The site on this target, an XRE family transcriptional regulator from Bacillota, posed a mixed chemical problem. Leucine and aromatic side chains on its helices lay among lysines, beside a loop rich in aspartate and arginine. A binder had to cover nonpolar surface while accommodating charges of both signs.

Target sequence: MYMLNKKIFALRLKFLREQHNLSTQKLADALGLKSKGAITQFEKGIISPSVDTLISIADFFDVSLDYLVGRSDDPRRY

Starting antibody Fv: VH: QITLKESGPTLVKPTQTLTLTCTFSGFSKISLFQIFSWIRQPPGKALEWLALIISEKVKYNNPSLKSRLTVTKDTSKNQVVLTMTNMDPVDTATYYCARPEYSPQFQYWGQGTLVTVSS VL: DIQMTQSPSSLSTSVGDRVTITCRASQGDDNNVAWYQQKPGKAPKLLIYETRKLASGVASRFSGSGSGTDFTFTISSLQPEDVATYFCQQDDIESDTFGQGTKLEIK

Predicted starting complex, target first:
Amino acid sequence: MYMLNKKIFALRLKFLREQHNLSTQKLADALGLKSKGAITQFEKGIISPSVDTLISIADFFDVSLDYLVGRSDDPRRY
Amino acid sequence: QITLKESGPTLVKPTQTLTLTCTFSGFSKISLFQIFSWIRQPPGKALEWLALIISEKVKYNNPSLKSRLTVTKDTSKNQVVLTMTNMDPVDTATYYCARPEYSPQFQYWGQGTLVTVSS
Amino acid sequence: DIQMTQSPSSLSTSVGDRVTITCRASQGDDNNVAWYQQKPGKAPKLLIYETRKLASGVASRFSGSGSGTDFTFTISSLQPEDVATYFCQQDDIESDTFGQGTKLEIK
């Protein structure tokens, strides 16, 4: 079982959300998340997203999964 | 190809404010998405992380120096700027900018610039 | 706050020898470390990240191991170009504690 780097994910998620001028609530709604606080908890490193949630975030912002999880600093998808 | 280069004064008097600029090469939008960090090394001593920045709203300073540090990033100028107030002789160090590839580890470093703080 | 204690502070050995450098985290059981090489007047170069992963372009004679609080950096066969100072770092963005370094020389 591999571990998500929650601190890097939190930083990049916050950056992407702020870059798109989205509140945590608006992003949660756009991703179809049931929990109002899920984005806030991700950005504080309190919880980790599911694989499905990671994919949704990557698709929404059009960034690579490797960027989101800290395996690369290149956001581009190929 | 990614390159980083620090520039700024090499001699600063105690109490003055230091401003260092890191210029990075690249035409890609990916620099907007990337973490840039400042790290210093006093002569003969360990490295000390100072600050990181992705954007104006997502940036962090070393808590022990927090009130003294300001970091900004301008991707249109390919620059990250560190400002450090109230310099003291103990702040004499080589100052590096750095950028991770395998976060959070620093894969790319500038050459460093030695800043001497003395009267 | 995690302190990284690196040993030895210096080491002198022969070309072809196996070199071992250690770092100890003051606490925790979920630590990772990075290892850097630094030559005089140069910036550090990342060799190992996430305790054992080789950074891009780094020779396979370099390796890392360990878990918990005890971490080891190894050069399997020392080469002349490996003369440098080596630093460990807690492999975490909120941990900026570096070891004091190990100066490696050839006899």
């Amino acid at each position: 079982m591999y571990m998500l780097n929650k601190k890097i994910f939190a930083l990049r998620l916050k950056f992407l959300r702020e870059q798109h001028n989205l509140s945590t609530q608006k992003l949660a709604d756009a991703l179809g998340l049931k929990s109002k606080g899920a984005i806030t908890q991700f950005e504080k490193g309190i919880i980790s997203p599911s694989v499905d949630t990671l994919i949704s975030i990557a698709d929404f912002f059009d960034v690579s999964l490797d960027y989101l999880v800290g395996r690369s600093d290149d956001p581009r998808r190929y | 190809q990614i390159t980083l280069k620090e520039s700024g004064p090499t001699l600063v008097k105690p109490t003055q404010t230091l401003t260092l600029t890191c210029t990075f090469s690249g035409f890609s939008k990916i620099s907007l998405f990337q973490i840039f960090s400042w790290i210093r090394q006093p002569p003969g001593k360990a490295l000390e992380w100072l600050a990181l920045i992705i954007s104006e709203k997502v940036k962090y300073n070393n808590p022990s120096l927090k009130s003294r540090l300001t970091v900004t990033k301008d991707t249109s100028k390919n620059q990250v700027v560190l400002t450090m107030t109230n310099m003291d002789p103990v702040d004499t160090a080589t100052y590096y900018c750095a950028r991770p590839e395998y976060s959070p580890q620093f894969q790319y470093w500038g050459q460093g610039t030695l800043v001497t703080v003395s009267s | 706050d995690i302190q990284m204690t690196q040993s030895p502070s210096s080491l002198s050995t022969s070309v072809g020898d196996r070199v071992t450098i250690t770092c100890r985290a003051s606490q925790g059981d979920d630590n990772n470390v990075a290892w850097y090489q630094q030559k005089p007047g140069k910036a550090p170069k990342l060799l190992i990240y996430e305790t054992r992963k080789l950074a891009s372009g780094v020779a396979s004679r370099f390796s890392g191991s360990g878990s918990g609080t005890d971490f080891t950096f190894t050069i399997s066969s020392l080469q002349p170009e490996d003369v440098a100072t080596y630093f460990c770092q807690q492999d975490d963005i909120e941990s900026d504690t570096f070891g004091q370094g190990t100066k490696l020389e050839i006899k």

Binder residues carry H: for the heavy chain or L: for the light, target residues have no prefix, and numbering is sequential along each chain. Every verdict on binding came from a computed assessment of a predicted structure; nothing was measured. Each trial modified the incumbent, the best design up to that point.

## Trial 1: H:I54Q

Given H:I54Q, the model expected greatly diminished binding. The isoleucine, in CDR-H2, had rested against L11 and F15 on a target helix. The variant could not be placed reliably, but a polar amide was presumably a poor substitute for a compact hydrocarbon on that surface. The starting design remained the incumbent.

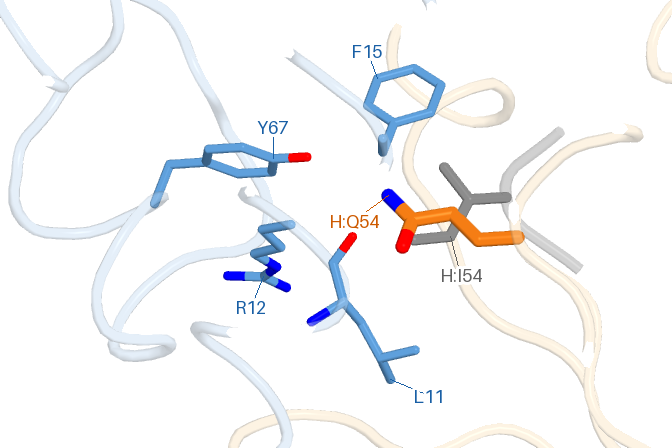
H:I54Q near L11, R12, F15 and Y67, with the old side chain gray, the new one orange and target residues blue. In every panel, a dashed line is a polar contact in that particular model; the text counts only contacts that most of the models share.

## Trial 2: L:I93T

In the modelled complex, L:I93T was an affinity-reducing change. This CDR-L3 isoleucine had lain against K7 and L11. Threonine keeps the branching but is smaller and more polar, so it probably offered less nonpolar cover, although the variant's pose was uncertain. Isoleucine was retained.

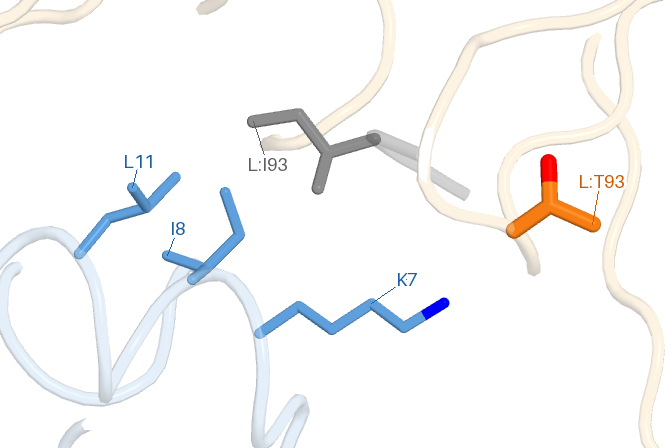
L:I93T, superimposed on the earlier design's pose, with K7, I8 and L11.

## Trial 3: H:I54Y

Introduced into the binder, H:I54Y gave a severely compromised predicted affinity and was discarded. No dependable structure showed what became of the contacts with L11 and F15. An aromatic ring might seem a natural partner for phenylalanine, but this result and that for glutamine suggested a preference for a compact aliphatic shape.

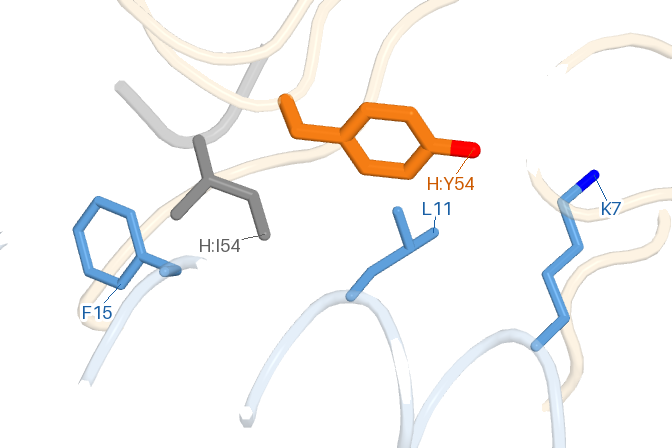
H:I54Y with K7, L11 and F15.

## Trial 4: H:F33Y, H:Y102S and H:P104A

Compared with the incumbent, H:F33Y, H:Y102S and H:P104A together were predicted to enhance affinity greatly, and all three were carried forward. In CDR-H1, H:Y33 kept the phenylalanine's contacts with F15, Y67 and P75 and its backbone hydrogen bond to Y67, but no longer met L16.

In CDR-H3, H:Y102 had only grazed G70 and R71. The smaller serine settled against R71 and S72, hydrogen-bonded to the R71 backbone and used its own backbone to bond to D73. H:P104 had brushed N5 and I8, whereas alanine made no lasting contact. Less bulk and the removal of proline may have let the loop fit more closely, but this trial could not apportion the credit.

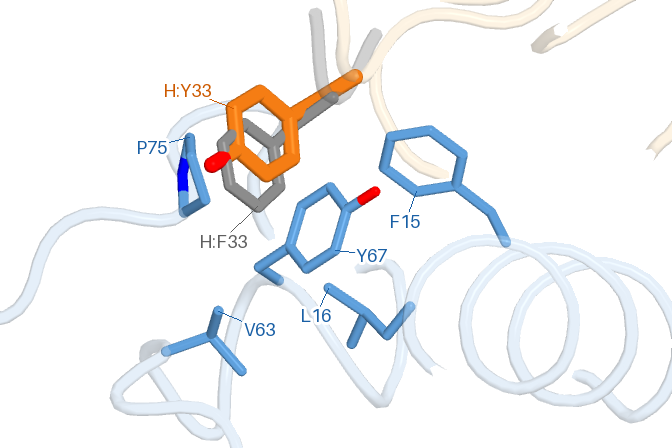
H:F33Y among F15, L16, V63, Y67 and P75.

## Trial 5: H:L52N, H:E101D and L:D96Q

Swapping in H:L52N, H:E101D and L:D96Q was expected to leave a much weaker binder, and the set was dropped. H:L52 in CDR-H2 and H:E101 in CDR-H3 had made only glancing contact with K7 and D73 respectively, while L:D96 in CDR-L3 had formed a salt bridge with K7. Losing that charge pair was a plausible cause, but with simultaneous changes and no trustworthy pose, none could be singled out.

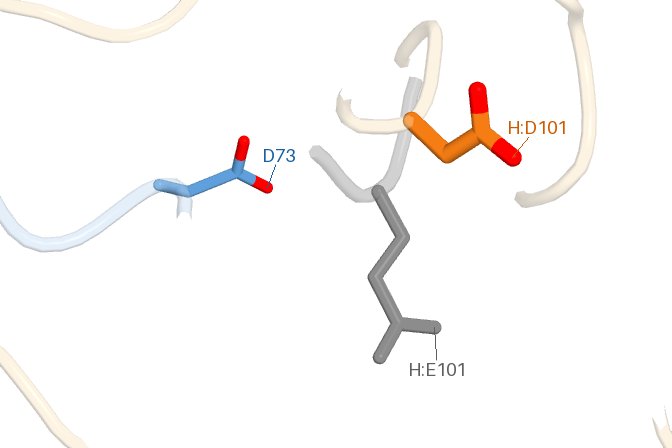
H:E101D beside D73.

## Trial 6: L:D30E

The mutant L:D30E was classified by the model as affinity-reducing and was not kept. Both acids at this CDR-L1 position formed a salt bridge with K6, so the local contact did not explain the result. Elsewhere, among other shifts, H:S102 lost its contact with S72 and its backbone hydrogen bond to D73, perhaps because the longer side chain altered how the Fv sat.

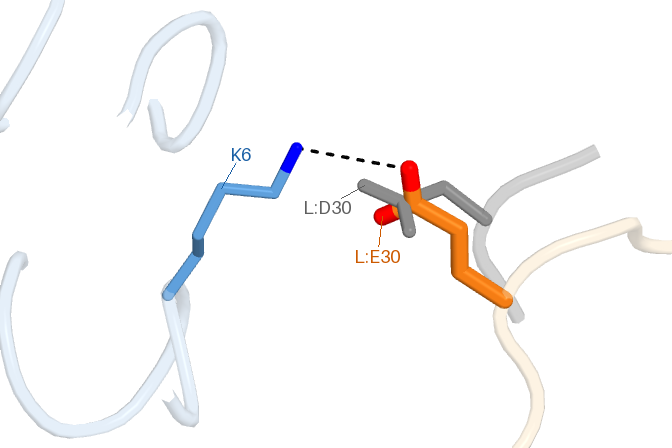
L:D30E beside K6.

## Trial 7: H:R99Y, H:E101H and L:I93F

Given H:R99Y, H:E101H and L:I93F, the model expected diminished binding, and the incumbent stood. In CDR-H3, tyrosine replaced the H:R99 salt bridge to D73 with a hydrogen bond and packing, while histidine lost the faint contact of H:E101 with the same aspartate. L:F93 reached K7 and L11, but not A10 and K44 as the isoleucine had. Either the missing charge pair or a poorer fit of the flat ring could have contributed.

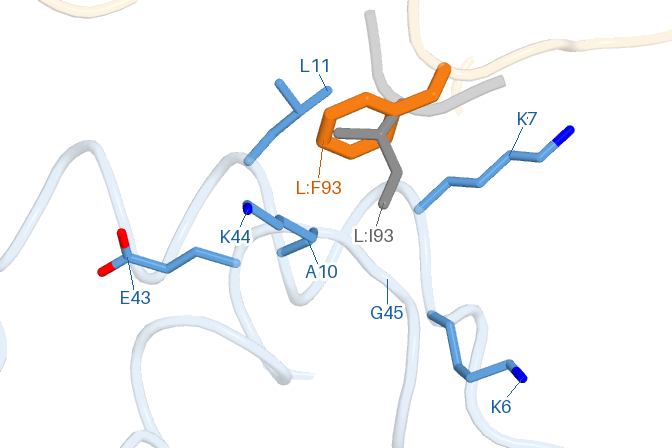
L:I93F with nearby K7, A10, L11 and K44.

## Trial 8: H:Y33N

For the modelled complex, H:Y33N was a strongly affinity-reducing change. Tyrosine had spanned F15, Y67 and P75; asparagine touched only F15, and the backbone hydrogen bond to Y67 disappeared. Neighbouring H:L32 picked up contacts with Y67 and D73, but H:Q34 lost its bond to the D73 backbone. The ring appeared both to cover nonpolar surface and to position CDR-H1, and it stayed.

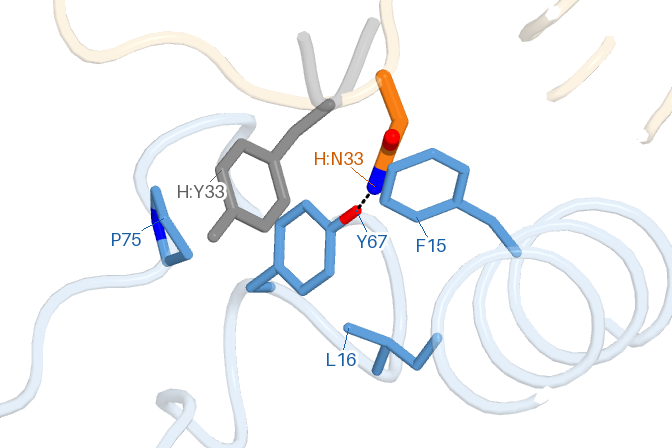
H:Y33N with F15, L16, Y67 and P75.

## Trial 9: L:I93E

Once introduced, L:I93E left the computed affinity badly compromised and was rejected. Isoleucine had fitted against K7, A10, L11 and K44, whereas glutamate merely skimmed K7, K44 and G45 and formed no salt bridge. Lysine presents a hydrocarbon stem as well as a charge, and this position seemed to depend on nonpolar packing despite its basic neighbours.

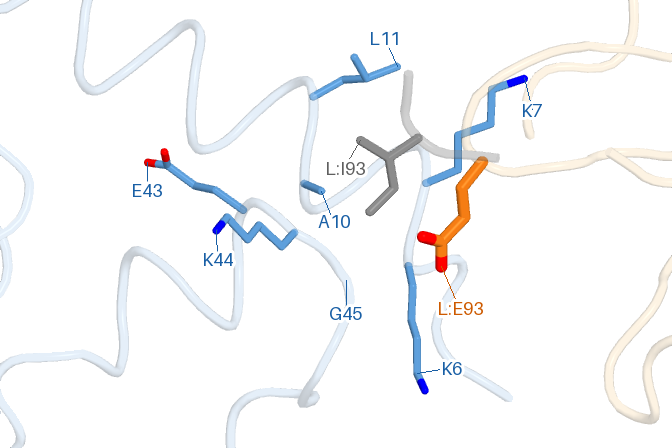
L:I93E with nearby K7, A10, L11, K44 and G45.

## Trial 10: H:E101D

H:E101D alone, set against the incumbent, was predicted to enhance affinity and was adopted. Glutamate had scarcely reached D73, and aspartate scarcely reached I8, so direct contacts explained little. The shorter side chain may have reshaped CDR-H3: H:S102 gained packing on G70 and a hydrogen bond to its backbone while giving up the bond to D73. The gain came even though H:R99 now lay near the like-charged R12. Its companions in trial 5 had apparently masked a useful change.

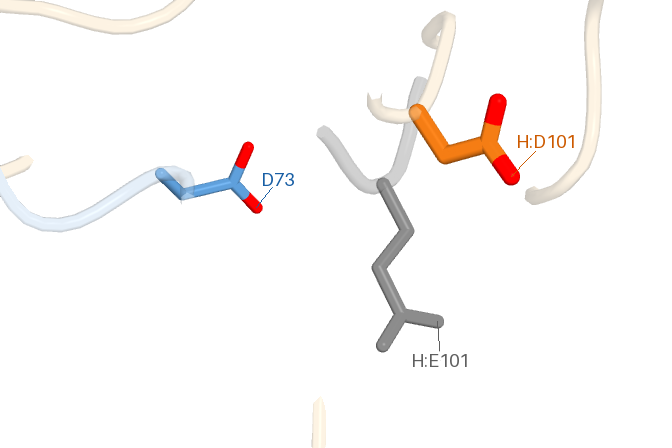
H:E101D shown with D73.

## Trial 11: L:E94L

Swapping in L:E94L was expected to make the Fv a far weaker binder, so glutamate stayed. Neither side chain at this CDR-L3 position made a persistent contact with the target. Elsewhere, L:E50 lost a hydrogen bond to N5 and L:I93 lost contact with G45, which suggested an indirect effect on the seating of the light chain.

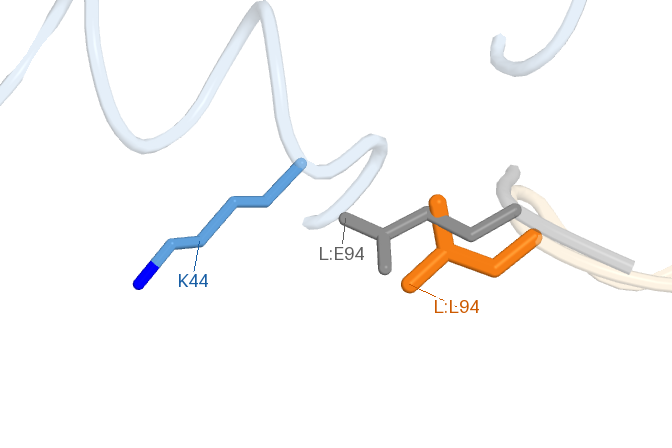
L:E94L shown with K44.

## Trial 12: L:D30E

Tried on the newer incumbent, L:D30E was classified as roughly neutral for predicted affinity and was not adopted. Here aspartate had no stable target contact, and glutamate formed a salt bridge with K6. The added pair brought no evident benefit, possibly because surface salt bridges often barely repay the cost of shedding water and immobilizing side chains.

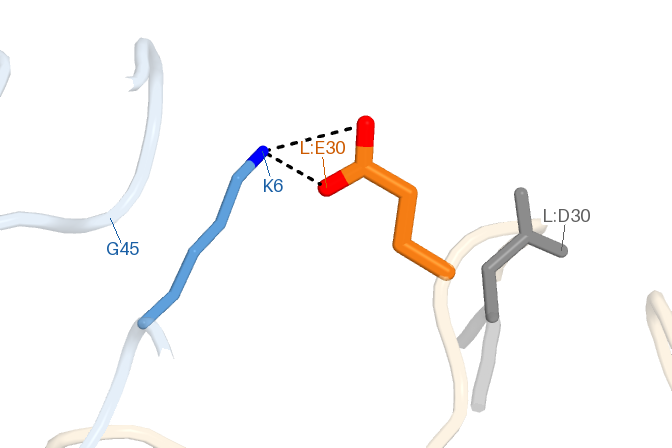
L:D30E with K6 and G45.

## Trial 13: H:K29D

Given H:K29D, the model expected improved binding, and the variant became the incumbent. The CDR-H1 lysine had found no steady partner on the target, whereas aspartate formed a salt bridge with R76. Reversing the charge probably added an attraction while also removing an unfavourable positive charge near the arginine.

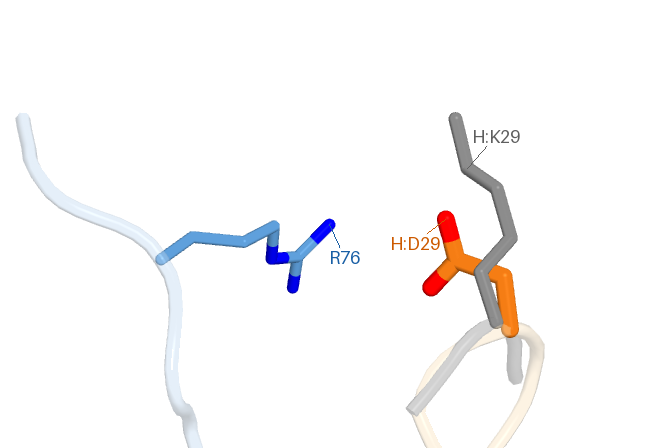
H:K29D beside R76.

## Trial 14: L:E94L

In the complex that now carried H:D29, L:E94L was again predicted to be a strongly affinity-reducing change and was set aside. Glutamate still lacked a lasting target contact, and leucine only brushed L11. The hydrogen bond from H:Y60 to K14 was lost, as were the contacts of H:A104 with K7 and L:I93 with A10. The losses differed from those in trial 11, leaving the mechanism unclear, though glutamate may have supported the loop's conformation.

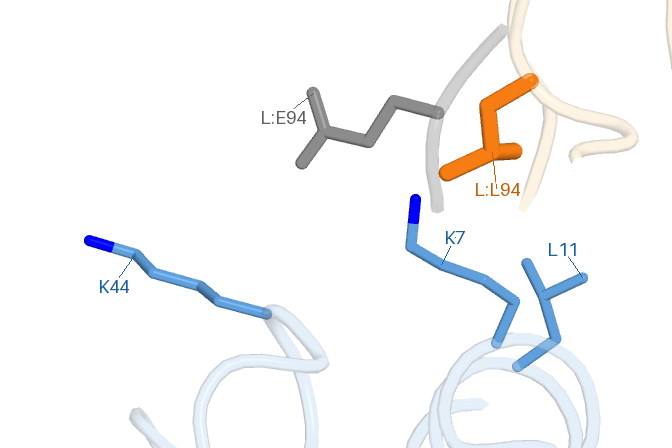
L:E94L with K7, L11 and K44.

## Trial 15: H:I54W

Placed in the binder, H:I54W gave a sharply compromised predicted affinity, and isoleucine was kept. It had rested on F15, while the tryptophan variant yielded no reliable pose. As with glutamine and tyrosine, a longer side chain bearing a polar group seemed ill suited to what was probably a tight nonpolar space.

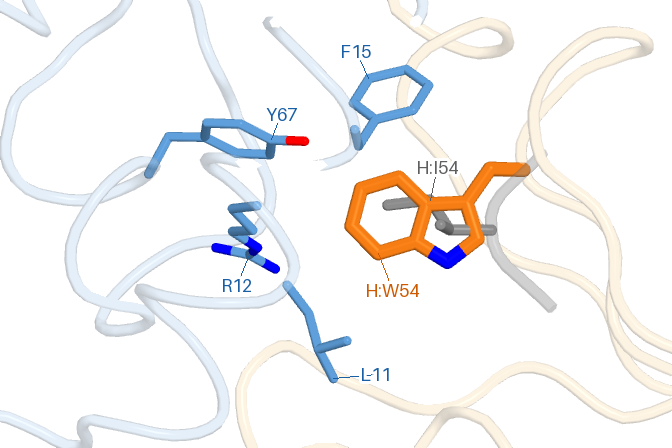
H:I54W with L11, R12, F15 and Y67.

## Trial 16: H:Y33F

Relative to the incumbent, H:Y33F was predicted to reduce affinity greatly, and tyrosine remained. Both rings lay against F15, Y67 and P75, with the same backbone hydrogen bond to Y67, so these contacts did not account for the difference. The reversion did isolate one change from trial 4, indicating that the hydroxyl mattered to the prediction in this background.

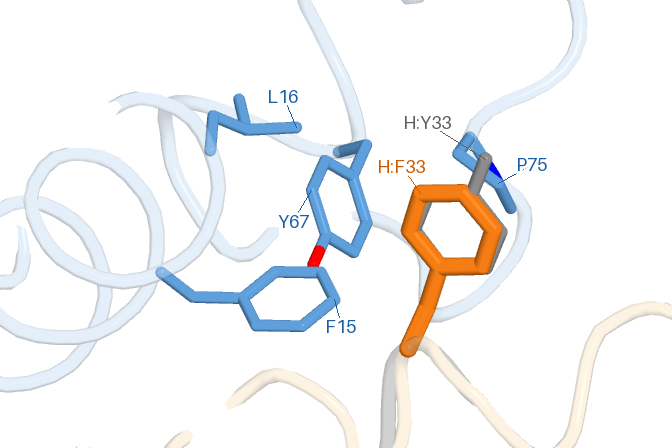
H:Y33F with F15, L16, Y67 and P75.

## The resulting design and the target's preferences

The best design overall emerged from trial 13 and carried H:K29D, H:F33Y, H:E101D, H:Y102S and H:P104A. It was predicted to bind far better than the starting Fv, and its interface was modelled with confidence.

Final sequence: VH: QITLKESGPTLVKPTQTLTLTCTFSGFSDISLYQIFSWIRQPPGKALEWLALIISEKVKYNNPSLKSRLTVTKDTSKNQVVLTMTNMDPVDTATYYCARPDSSAQFQYWGQGTLVTVSS VL: DIQMTQSPSSLSTSVGDRVTITCRASQGDDNNVAWYQQKPGKAPKLLIYETRKLASGVASRFSGSGSGTDFTFTISSLQPEDVATYFCQQDDIESDTFGQGTKLEIK

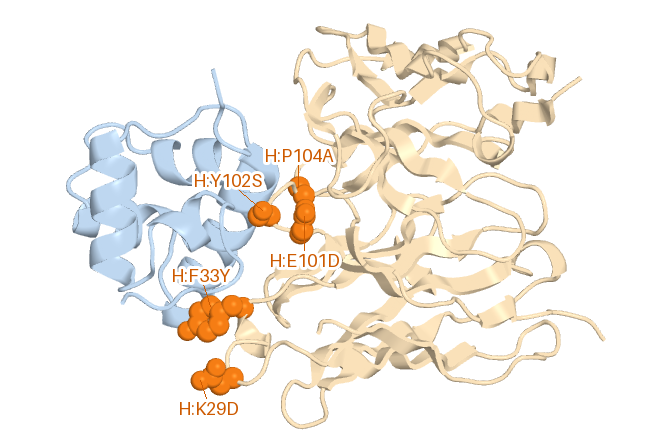
The whole final complex, with the target pale blue, the binder pale orange and side chains that differ from the start as orange spheres.

The predictions favoured closely fitted cover for the target's nonpolar surface: tyrosine at H:33 across F15, Y67 and P75, isoleucine at H:54 against F15, and isoleucine at L:93 among K7, A10 and K44. Around these, the preferred design paired opposite charges, H:D29 with R76, H:R99 with D73 and L:D96 with K7, although only the first pair was tested alone. In CDR-H3, the model preferred short side chains, namely aspartate at H:101 and, as part of a combined change, serine at H:102 along the backbone of the target loop and alanine at H:104.

The predictions disfavoured polar or bulky replacements at H:54 and L:93, loss of either the ring or the hydroxyl at H:33, and leucine in place of L:E94, even though that glutamate had no steady target contact. Lengthening the acid at L:30 brought no predicted gain, even when it added a salt bridge.